Researcher: The target is homoarginine-6-hydroxylase 2-ODD-C23.2 from Arabidopsis thaliana: MVIYHRKVVFTYVRAKRFYHFLNIEMVTDFKSLLPVIDISPLLAKCDDFDMAEDAGVVEVVGKLDRACRDVGFFYVIGHGISDDLINKVKEMTHQFFELPYEEKLKIKITPTAGYRGYQRIGVNFTSGKQDMHEAIDCYREFKQGKHGDIGKVLEGPNQWPGNPQEYKDLMEKYIKLCTDLSRNILRGISLALGGSPYEFEGKMLRDPFWVMRIIGYPGVNQENVIGCGAHTDYGLLTLINQDDDKTALQVKNVDGDWIPAIPIPGSFICNIGDMLTILSNGVYQSTLHKVINNSPKYRVCVAFFYETNFEAEVEPLDIFKEKHPRKETSQVAKRVVYGQHLINKVLTTFANLVENS

The starting design is an 88-residue minibinder: SEELIKQAEWLLYEVKYLIFEARMLMEQGDLEEARRLLQEATELINKAQEIVDRALKLNPDSEEAKRLLEEVKKLIDRLEQLLEEIKN

Co-folded model of the target and the binder:
Amino acid sequence: MVIYHRKVVFTYVRAKRFYHFLNIEMVTDFKSLLPVIDISPLLAKCDDFDMAEDAGVVEVVGKLDRACRDVGFFYVIGHGISDDLINKVKEMTHQFFELPYEEKLKIKITPTAGYRGYQRIGVNFTSGKQDMHEAIDCYREFKQGKHGDIGKVLEGPNQWPGNPQEYKDLMEKYIKLCTDLSRNILRGISLALGGSPYEFEGKMLRDPFWVMRIIGYPGVNQENVIGCGAHTDYGLLTLINQDDDKTALQVKNVDGDWIPAIPIPGSFICNIGDMLTILSNGVYQSTLHKVINNSPKYRVCVAFFYETNFEAEVEPLDIFKEKHPRKETSQVAKRVVYGQHLINKVLTTFANLVENS
Amino acid sequence: SEELIKQAEWLLYEVKYLIFEARMLMEQGDLEEARRLLQEATELINKAQEIVDRALKLNPDSEEAKRLLEEVKKLIDRLEQLLEEIKN
């Protein structure tokens, strides 16, 4: 039975894990569920200077800490972004990917377009294996010359679809909301690590770069088609907006098992990335995940990546080194220049695209 | 100018950090050190307001400068509230 104000609970009746989870009933196979975190108490107080003392914030912070120490993936509800906007993003993305191939190529990825634009099915590889998806790559726009010679590679505007006509305006609104949401979640994560709310808003972090991958996975008639090979995300935080009725994302838990990330309508899936691992002094570990497609239906996923400043030299933050000291045998990479690594990845990915076209 | 905006953003970060530390000290009962930090934050926020006002004079349409002005006003109000709370 479907209860209209509780669609998420009863639409997934066949997924007994959701039903038992929402009824707060524990069974032995619930070990494969990702945490669901209502962040509305955090958002209600995130601009208040006494937010760290609020009982609702403390509870959310505790849940964020447990999720980030364990699996590094969680659902976000109570985020304040309307269902209408979340669904329109996916609907318009479906409309674009349904266009004839020649129409999609009008915004194809090129070096002169700043490596922004459309990539056709089958030209992307992860760890040497072909990824069965098509995509639009978008990056934060910045003024010419802002990031020196290294940043010159990504200069220029994003190539937004002209069909649907409203796509650009919708996505720019969506990106602003995701940027604000990510910053507010990171305030909760900063508190979870024992810092002030603002540890991720310091000089090298307060003007974040962002990446957006708008991904379409064609329907398949075979089992275990690789939509996206196993990887970790590079930045701080990822917000995933995916189709509600298809389970394809898999996450590697602390026991080494791949568990499904079953979609919850109206939620984001949120995970931490490699830069957050470094900044937290290794307390939070980025998580391997992949997309394995078994559905005959086309599936859309819009991934927003909240990063550091482009020119950030990323190392463990002093406050987290103090609060979470590492043992002398636990040496990790000491310093990473974010923009350098991003450009290297962009250039390598494009070289592979050209080779496989 | 973009340089003024960057200066103001850095000052606002320092102010917010000082307020957080002062609030933790108030919770611990160290009111004299908390007052010192709040006075330092007050000096910094006054500098930030001057810088944001200059940025708005140079570019009245700057959305970043307008956002910073709103944040400055909120921080000033909060600092006044906390300093009054310490007196009581």
């Amino acid at each position: 039975m479907v209860i209209y104000h509780r669609k998420v609970v009863f639409t997934y009746v066949r997924a007994k894990r959701f039903y038992h989870f929402l009824n707060i009933e524990m069974v032995t196979d619930f070990k494969s569920l990702l945490p669901v975190i209502d962040i509305s108490p955090l958002l209600a107080k995130c601009d208040d200077f006494d937010m760290a003392e609020d009982a609702g914030v403390v509870e959310v912070v505790g849940k964020l800490d447990r999720a980030c120490r364990d699996v590094g993936f969680f659902y976000v509800i109570g985020h304040g972004i309307s269902d209408d906007l979340i669904n329109k993003v996916k609907e318009m993305t479906h409309q674009f990917f349904e266009l004839p191939y020649e129409e999609k190529l009008k915004i194809k990825i090129t070096p002169t377009a700043g490596y922004r634009g459309y990539q056709r099915i089958g030209v992307n590889f992860t760890s040497g294996k072909q990824d069965m998806h098509e995509a639009i790559d978008c990056y934060r726009e910045f003024k010419q010359g802002k990031h020196g010679d290294i940043g010159k590679v990504l200069e220029g505007p994003n190539q937004w679809p002209g069909n649907p006509q409203e796509y650009k305006d919708l996505m720019e609104k969506y990106i602003k909301l995701c940027t604000d949401l990510s910053r507010n979640i990171l305030r909760g994560i900063s508190l979870a690590l024992g810092g002030s709310p603002y540890e991720f808003e310091g000089k090298m972090l307060r003007d974040p770069f962002w990446v957006m991958r708008i991904i379409g996975y064609p329907g398949v008639n075979q089992e275990n088609v690789i939509g996206c090979g196993a990887h970790t995300d590079y930045g701080l935080l990822t917000l995933i907006n995916q189709d509600d009725d298809k389970t394809a994302l898999q996450v590697k838990n602390v026991d080494g098992d791949w568990i499904p990330a079953i979609p919850i309508p109206g939620s984001f899936i949120c995970n931490i990335g490699d830069m957050l691992t470094i900044l937290s002094n290794g307390v939070y570990q980025s998580t391997l995940h992949k997309v394995i497609n078994n559905s005959p239906k086309y599936r859309v996923c819009v991934a927003f990546f909240y990063e550091t400043n482009f020119e950030a030299e990323v190392e463990p933050l002093d406050i987290f080194k103090e609060k979470h000291p590492r043992k002398e045998t636990s040496q990790v990479a000491k310093r990473v220049v974010y923009g350098q690594h991003l450009i290297n990845k962009v250039l390598t990915t494009f070289a592979n695209l050209v080779e496989n076209s | 100018s973009e340089e003024l905006i960057k200066q103001a953003e850095w000052l606002l970060y320092e102010v917010k950090y000082l307020i957080f530390e002062a609030r933790m000290l108030m919770e611990q009962g160290d009111l004299e050190e908390a007052r010192r930090l709040l006075q330092e934050a007050t000096e910094l926020i006054n500098k930030a307001q001057e810088i944001v006002d200059r940025a708005l004079k140079l570019n009245p349409d700057s959305e970043e400068a307008k956002r910073l002005l709103e944040e400055v006003k909120k921080l000033i109000d909060r600092l006044e509230q906390l300093l009054e709370e310490i007196k009581n």

How does it sit on the target?

Modeller: It has no reliably predicted placement. All structures and binding effects here are computed, not measured.

Researcher: The first round changes the binder's third helix, with L75->F. What happens?

Modeller: Predicted binding is about the same. With either leucine or the larger aromatic ring, the binder finds no definite position, so there are no dependable contacts to compare. The starting design remains the current lead.

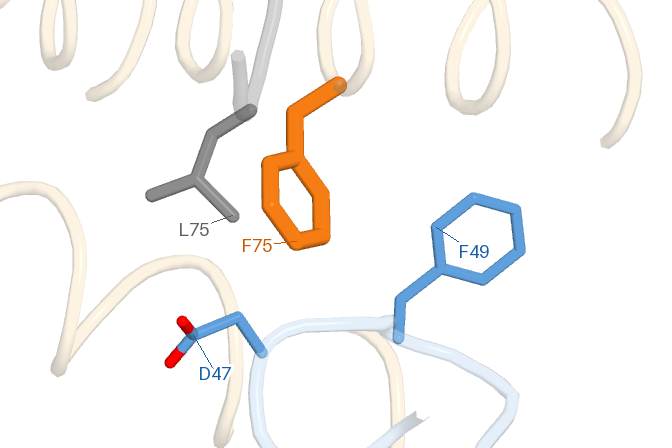
Binder change L75->F near target D47 and F49, with the old side chain gray, the new one orange and target residues blue. The close-ups each come from a single predicted structure, whose polar contacts are dashed; only those that persist from model to model count as bonds in the text.

Researcher: What about E21->W, in the first helix?

Modeller: That brings a large predicted gain. The binder now has a defined position, with its W21 lying against target loop residues G195 and S196 and helical I319. A broad ring can cover exposed backbone and a hydrophobic side chain, a surface that probably suits charged glutamate poorly. This becomes the current lead.

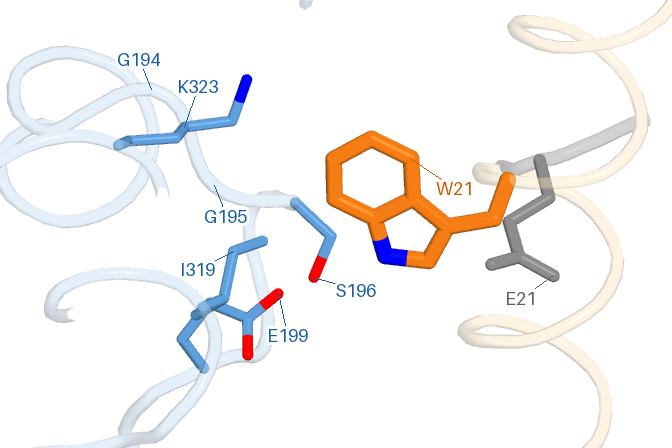
Binder change E21->W, shown with target G195, S196 and I319.

Researcher: How does Y13->L/I19->M/W21->E fare, all in the first helix?

Modeller: It roughly ties the current lead in silico and is not kept. The binder shifts, and its residue 21 loses its hold. Binder L13 retains tyrosine's contacts with target Y198, E201 and R206, but not G202, while binder M19 newly reaches target F49. Gains may offset losses, though the three changes cannot be separated.

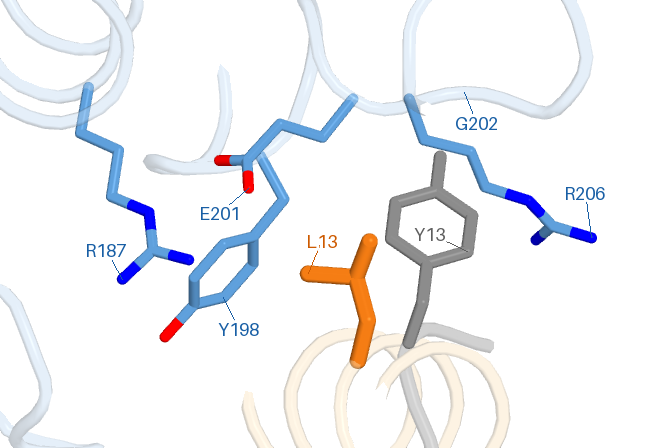
Binder change Y13->L, shown with target Y198, E201, G202 and R206.

Researcher: And K6->R/Y13->L/W21->E, along the same helix?

Modeller: Predicted affinity is lower, so the current lead stands. Arginine, like lysine, puts a positive charge near target R140 and K146. The binder shifts, giving up the tryptophan contacts and the hydrogen bond from its Y17 to target E199. Exchanging one positive residue for another presumably offers little compensation.

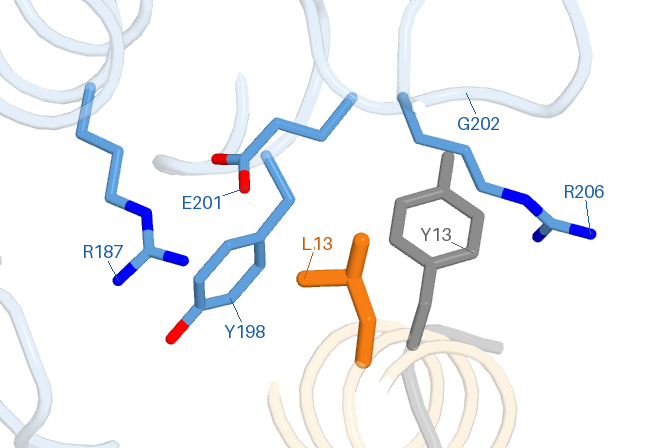
Binder change Y13->L beside target R187, Y198, E201 and R206.

Researcher: What does E9->W/Y13->L/W21->E do?

Modeller: It causes a large predicted loss and is dropped. Binder E9, in the first helix, has a backbone hydrogen bond with target R206, whereas W9 only grazes target R183 and R187. The binder moves, losing its W21 packing and the salt bridge from its R23 to target D50. The new ring apparently adds bulk without much useful contact.

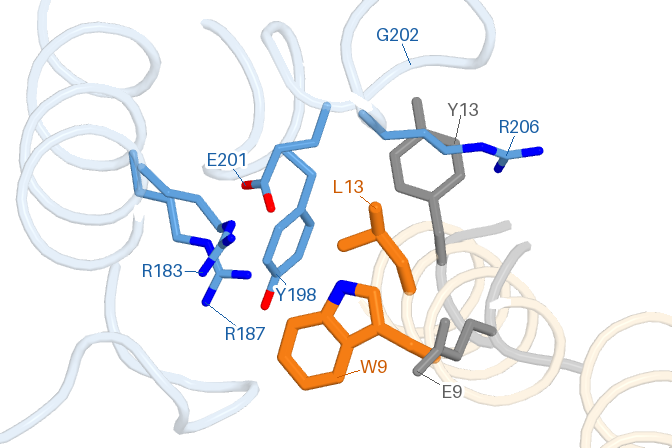
Binder changes E9->W/Y13->L, shown with target R183, R187, Y198 and R206.

Researcher: How about Y13->L/K16->R/W21->E?

Modeller: By the score, it is about level with the current lead, which stays. Binder K16, in the first helix, touches target Y198 and sits near positive R187. Arginine keeps the Y198 contact, reaches target F49 and hydrogen-bonds to the backbone of target D47. Its broad guanidinium group may help make up for the missing tryptophan.

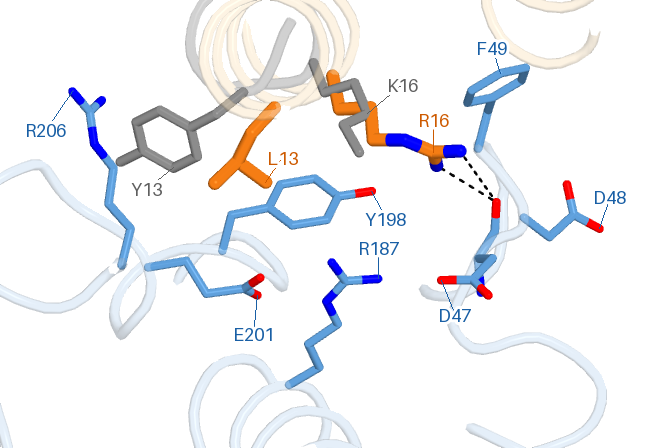
Binder changes Y13->L/K16->R, shown with target D47, F49, R187 and Y198.

Researcher: What happens with W10->S alone?

Modeller: Predicted binding is far weaker, and the change is discarded. Binder W10, in the first helix, rests against target R206. With serine there, the whole binder loses its reliable placement. An indole ring offers arginine a wide surface that serine cannot, so this contact looks like an anchor.

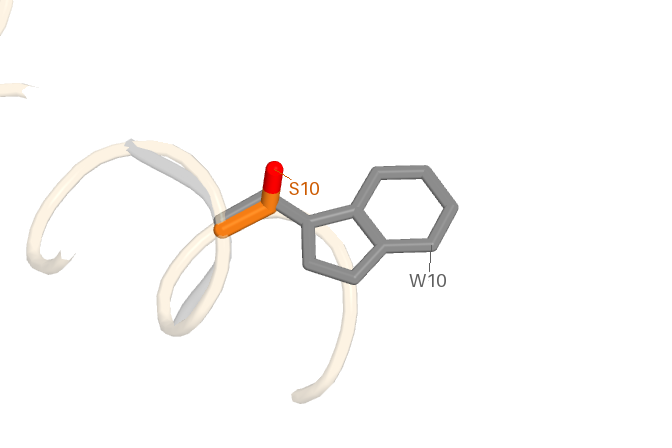
Binder change W10->S, with the old binder overlaid on the new pose and no target residue near enough to draw.

Researcher: And Y13->L alone?

Modeller: It outperforms the current lead in silico and replaces it, carrying W21 along. Leucine keeps target Y198 and E201 while releasing G202 and R206. Nearby, binder W10, K16 and Y17 gain contacts with target D207, F49 and Y198, respectively. The smaller side chain may let the helix settle better, despite a lost hydrogen bond to target E199 and a lost salt bridge to target D50.

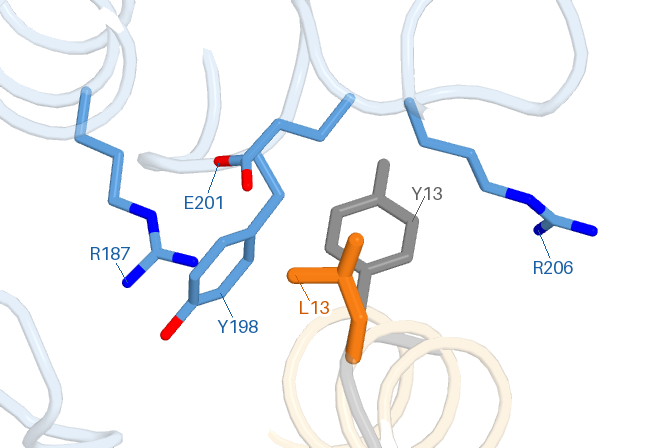
Binder change Y13->L near target Y198, E201 and R206, with the old binder overlaid on the new pose.

Researcher: What comes of W21->E/R67->Y?

Modeller: It is inferior by the score and is set aside. Binder position 67, in the third helix, makes no lasting contact as either residue. Glutamate gives up tryptophan's packing against target G195, S196 and I319, which is the likelier cause.

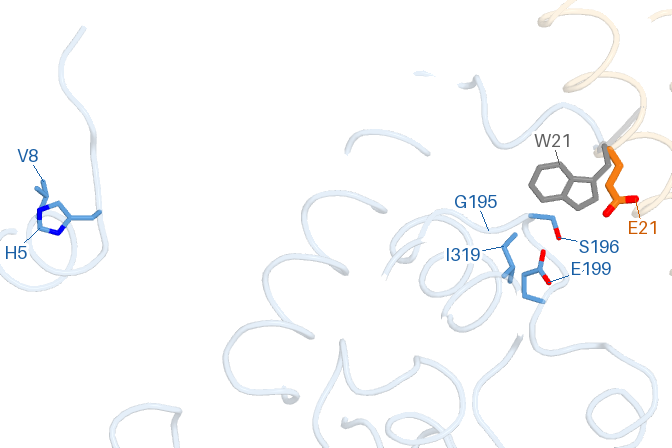
Binder change W21->E, shown with target G195, S196 and I319.

Researcher: And W21->E/L75->F?

Modeller: Predicted binding is weaker, so neither change is kept. Phenylalanine touches target F49, but leucine already does. Meanwhile the tryptophan contacts vanish, and binder E71 ends up near the similarly negative target D47. The extra ring seems unable to repay those costs.

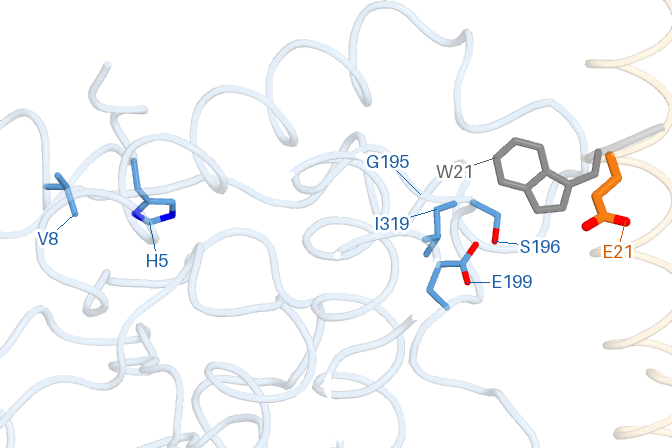
Binder change W21->E beside target S196, E199 and I319.

Researcher: How does K6->E/W21->E compare?

Modeller: It underperforms heavily in silico, leaving the current lead in place. The binder no longer has a dependable position. Losing its W21 probably contributes, but its K6 has no stable contact in the current lead, so the contacts do not explain the size of the drop.

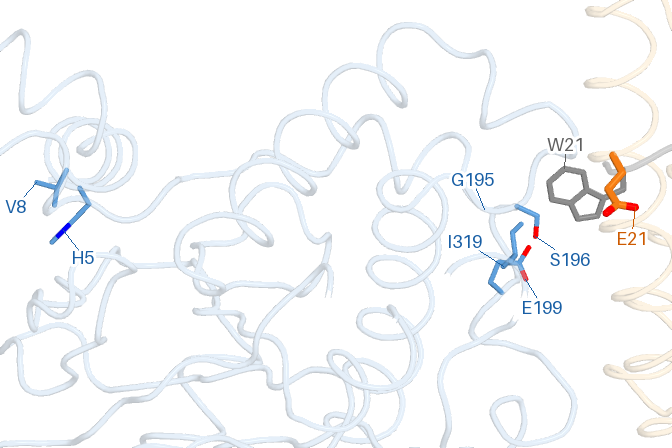
Binder change W21->E, with target G195, S196, E199 and I319 in view.

Researcher: What about E14->D/W21->Y, both in the first helix?

Modeller: Predicted affinity is much higher. Binder E14 only brushes target R206, whereas the shorter D14 forms a salt bridge with it. Binder Y21 lets go of target G195 and I319 but stays against S196, hydrogen-bonding to its backbone and to target E199. A better-placed carboxylate and a ring bearing a hydroxyl could both help, and neither can take sole credit. Both join L13 in the current lead.

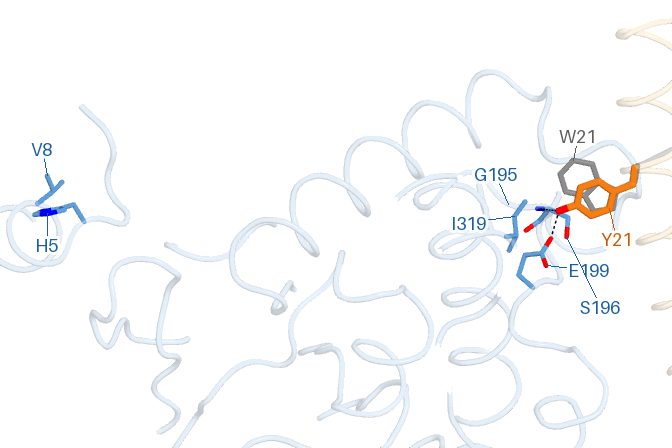
Binder change W21->Y, shown with target G195, S196, E199 and I319.

Researcher: What follows from D14->E/F20->Y/Y21->E?

Modeller: A large predicted loss, so none is adopted. The salt bridge to target R206 and the hydrogen bonds of binder Y21 disappear, and glutamate at 21 faces negative target E199. At neighbouring binder position 20, tyrosine keeps phenylalanine's contacts with target S196 and P197 but misses G195. The lost polar interactions plausibly matter most.

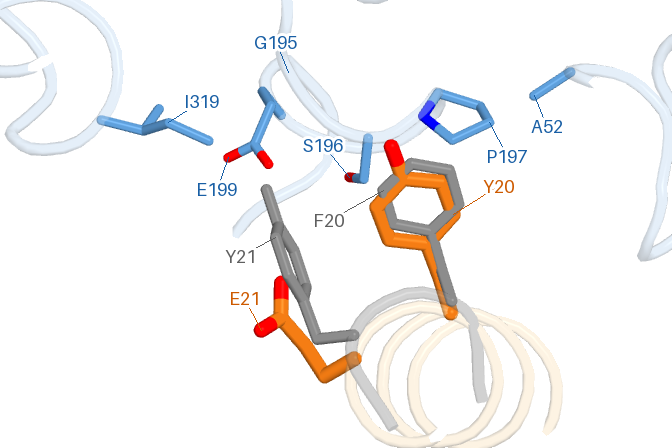
Binder changes F20->Y/Y21->E, shown with target G195, S196, P197 and E199.

Researcher: And D14->E/Y21->E/E27->R?

Modeller: It is far inferior by the score, and the current lead holds. Further along the first helix, binder R27 turns a like-charge pairing with target E53 into a salt bridge. That looks favorable locally, but binder positions 14 and 21 both disengage, which apparently outweighs it.

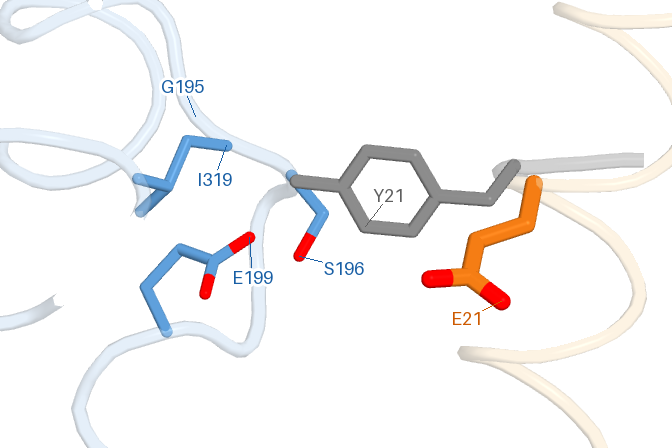
Binder change Y21->E beside target G195, S196, E199 and I319.

Researcher: How does D14->E/F20->L/Y21->E do?

Modeller: Predicted binding is much weaker, and the variant is dropped. It has no trustworthy placement. The changes remove two rings from the target's G195 to P197 loop, along with the aspartate paired with target R206, so leucine's own effect is unknown.

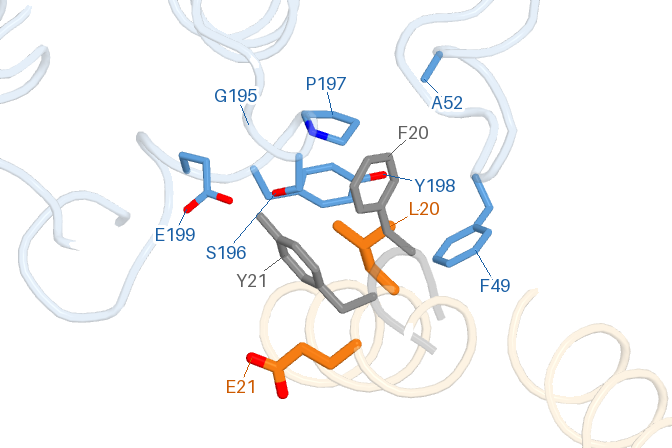
Binder changes F20->L/Y21->E, shown with target G195, S196, P197 and E199.

Researcher: What about D14->E/Y21->E/M24->Y?

Modeller: Predicted affinity is far lower, so the current lead stays. Again the binder cannot be placed reliably. Its M24, in the first helix, has no persistent contact to lose, and a ring there evidently fails to rescue the removal of its D14 and Y21.

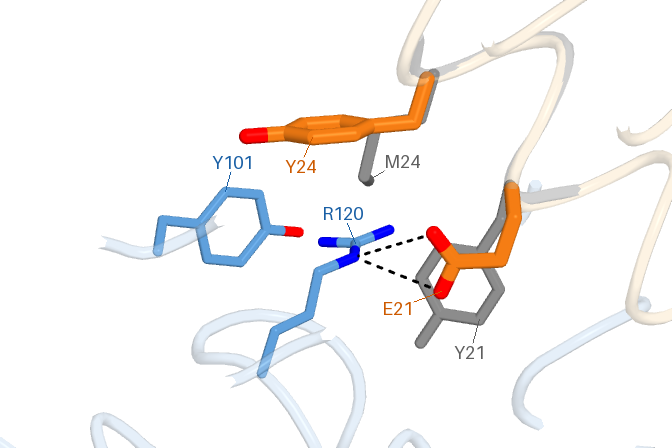
Binder changes Y21->E/M24->Y near target Y101 and R120, with the old binder overlaid on the new pose.

Researcher: And E9->D/E71->L/K74->R/L75->A, mostly in the third helix?

Modeller: There is a slight predicted gain, and all four are kept. Binder L71 rests against target D47, which glutamate only skims, and removing a negative charge there may help. Binder R74 lightly touches target D47 and F49, binder A75 preserves the F49 contact, and binder D9 stays unengaged. Binder I19 also reaches F49, perhaps because alanine leaves room. No single change is isolated.

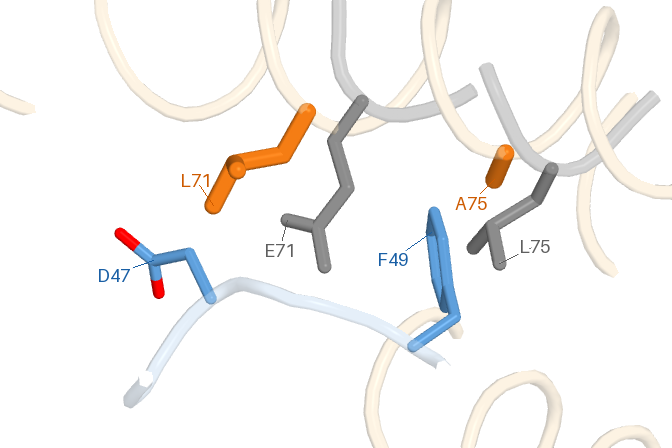
Binder changes E71->L/L75->A, shown with target D47 and F49.

Researcher: Which design is best overall?

Modeller: That one, with a confidently modelled interface and far stronger predicted binding than the start. It carries E9->D/Y13->L/E14->D/E21->Y/E71->L/K74->R/L75->A.

Its sequence is: SEELIKQADWLLLDVKYLIFYARMLMEQGDLEEARRLLQEATELINKAQEIVDRALKLNPDSEEAKRLLELVKRAIDRLEQLLEEIKN

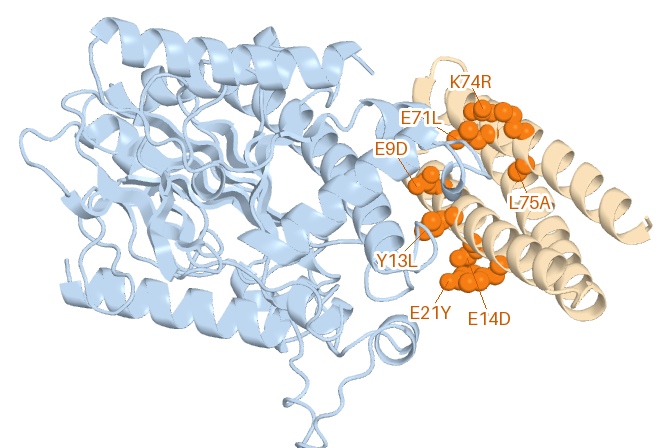
The whole final complex, with the target pale blue, the binder pale orange and side chains that differ from the start as orange spheres.

Researcher: So what does this target want from a binder?

Modeller: The predictions favor a helix laid along the target's loop residues from G195 to D207, held by aromatic side chains at binder positions 10 and 21. Tryptophan at 10 covers target R206 and D207. At 21, tryptophan or tyrosine meets target S196, with tyrosine also hydrogen-bonding to target E199. Between them, leucine is preferred to tyrosine at binder position 13, against target Y198 and E201. Binder D14 pairs with target R206, and binder F20 covers target G195 to P197, though neither is tested alone.

A second patch centres on target F49, surrounded by binder K16, I19, A75 and R78. The target's nearby acids, D47, D50 and E53, appear to suit positive partners, supplied by binder R23, R67 and R78. That advice rests mainly on modelled contacts.

The predictions argue against shrinking binder position 10 to serine or putting glutamate at 21, where it loses the packing and can face target E199. New contacts elsewhere at best bring such a glutamate variant level, so the favored approach is to keep both aromatic anchors and refine around them.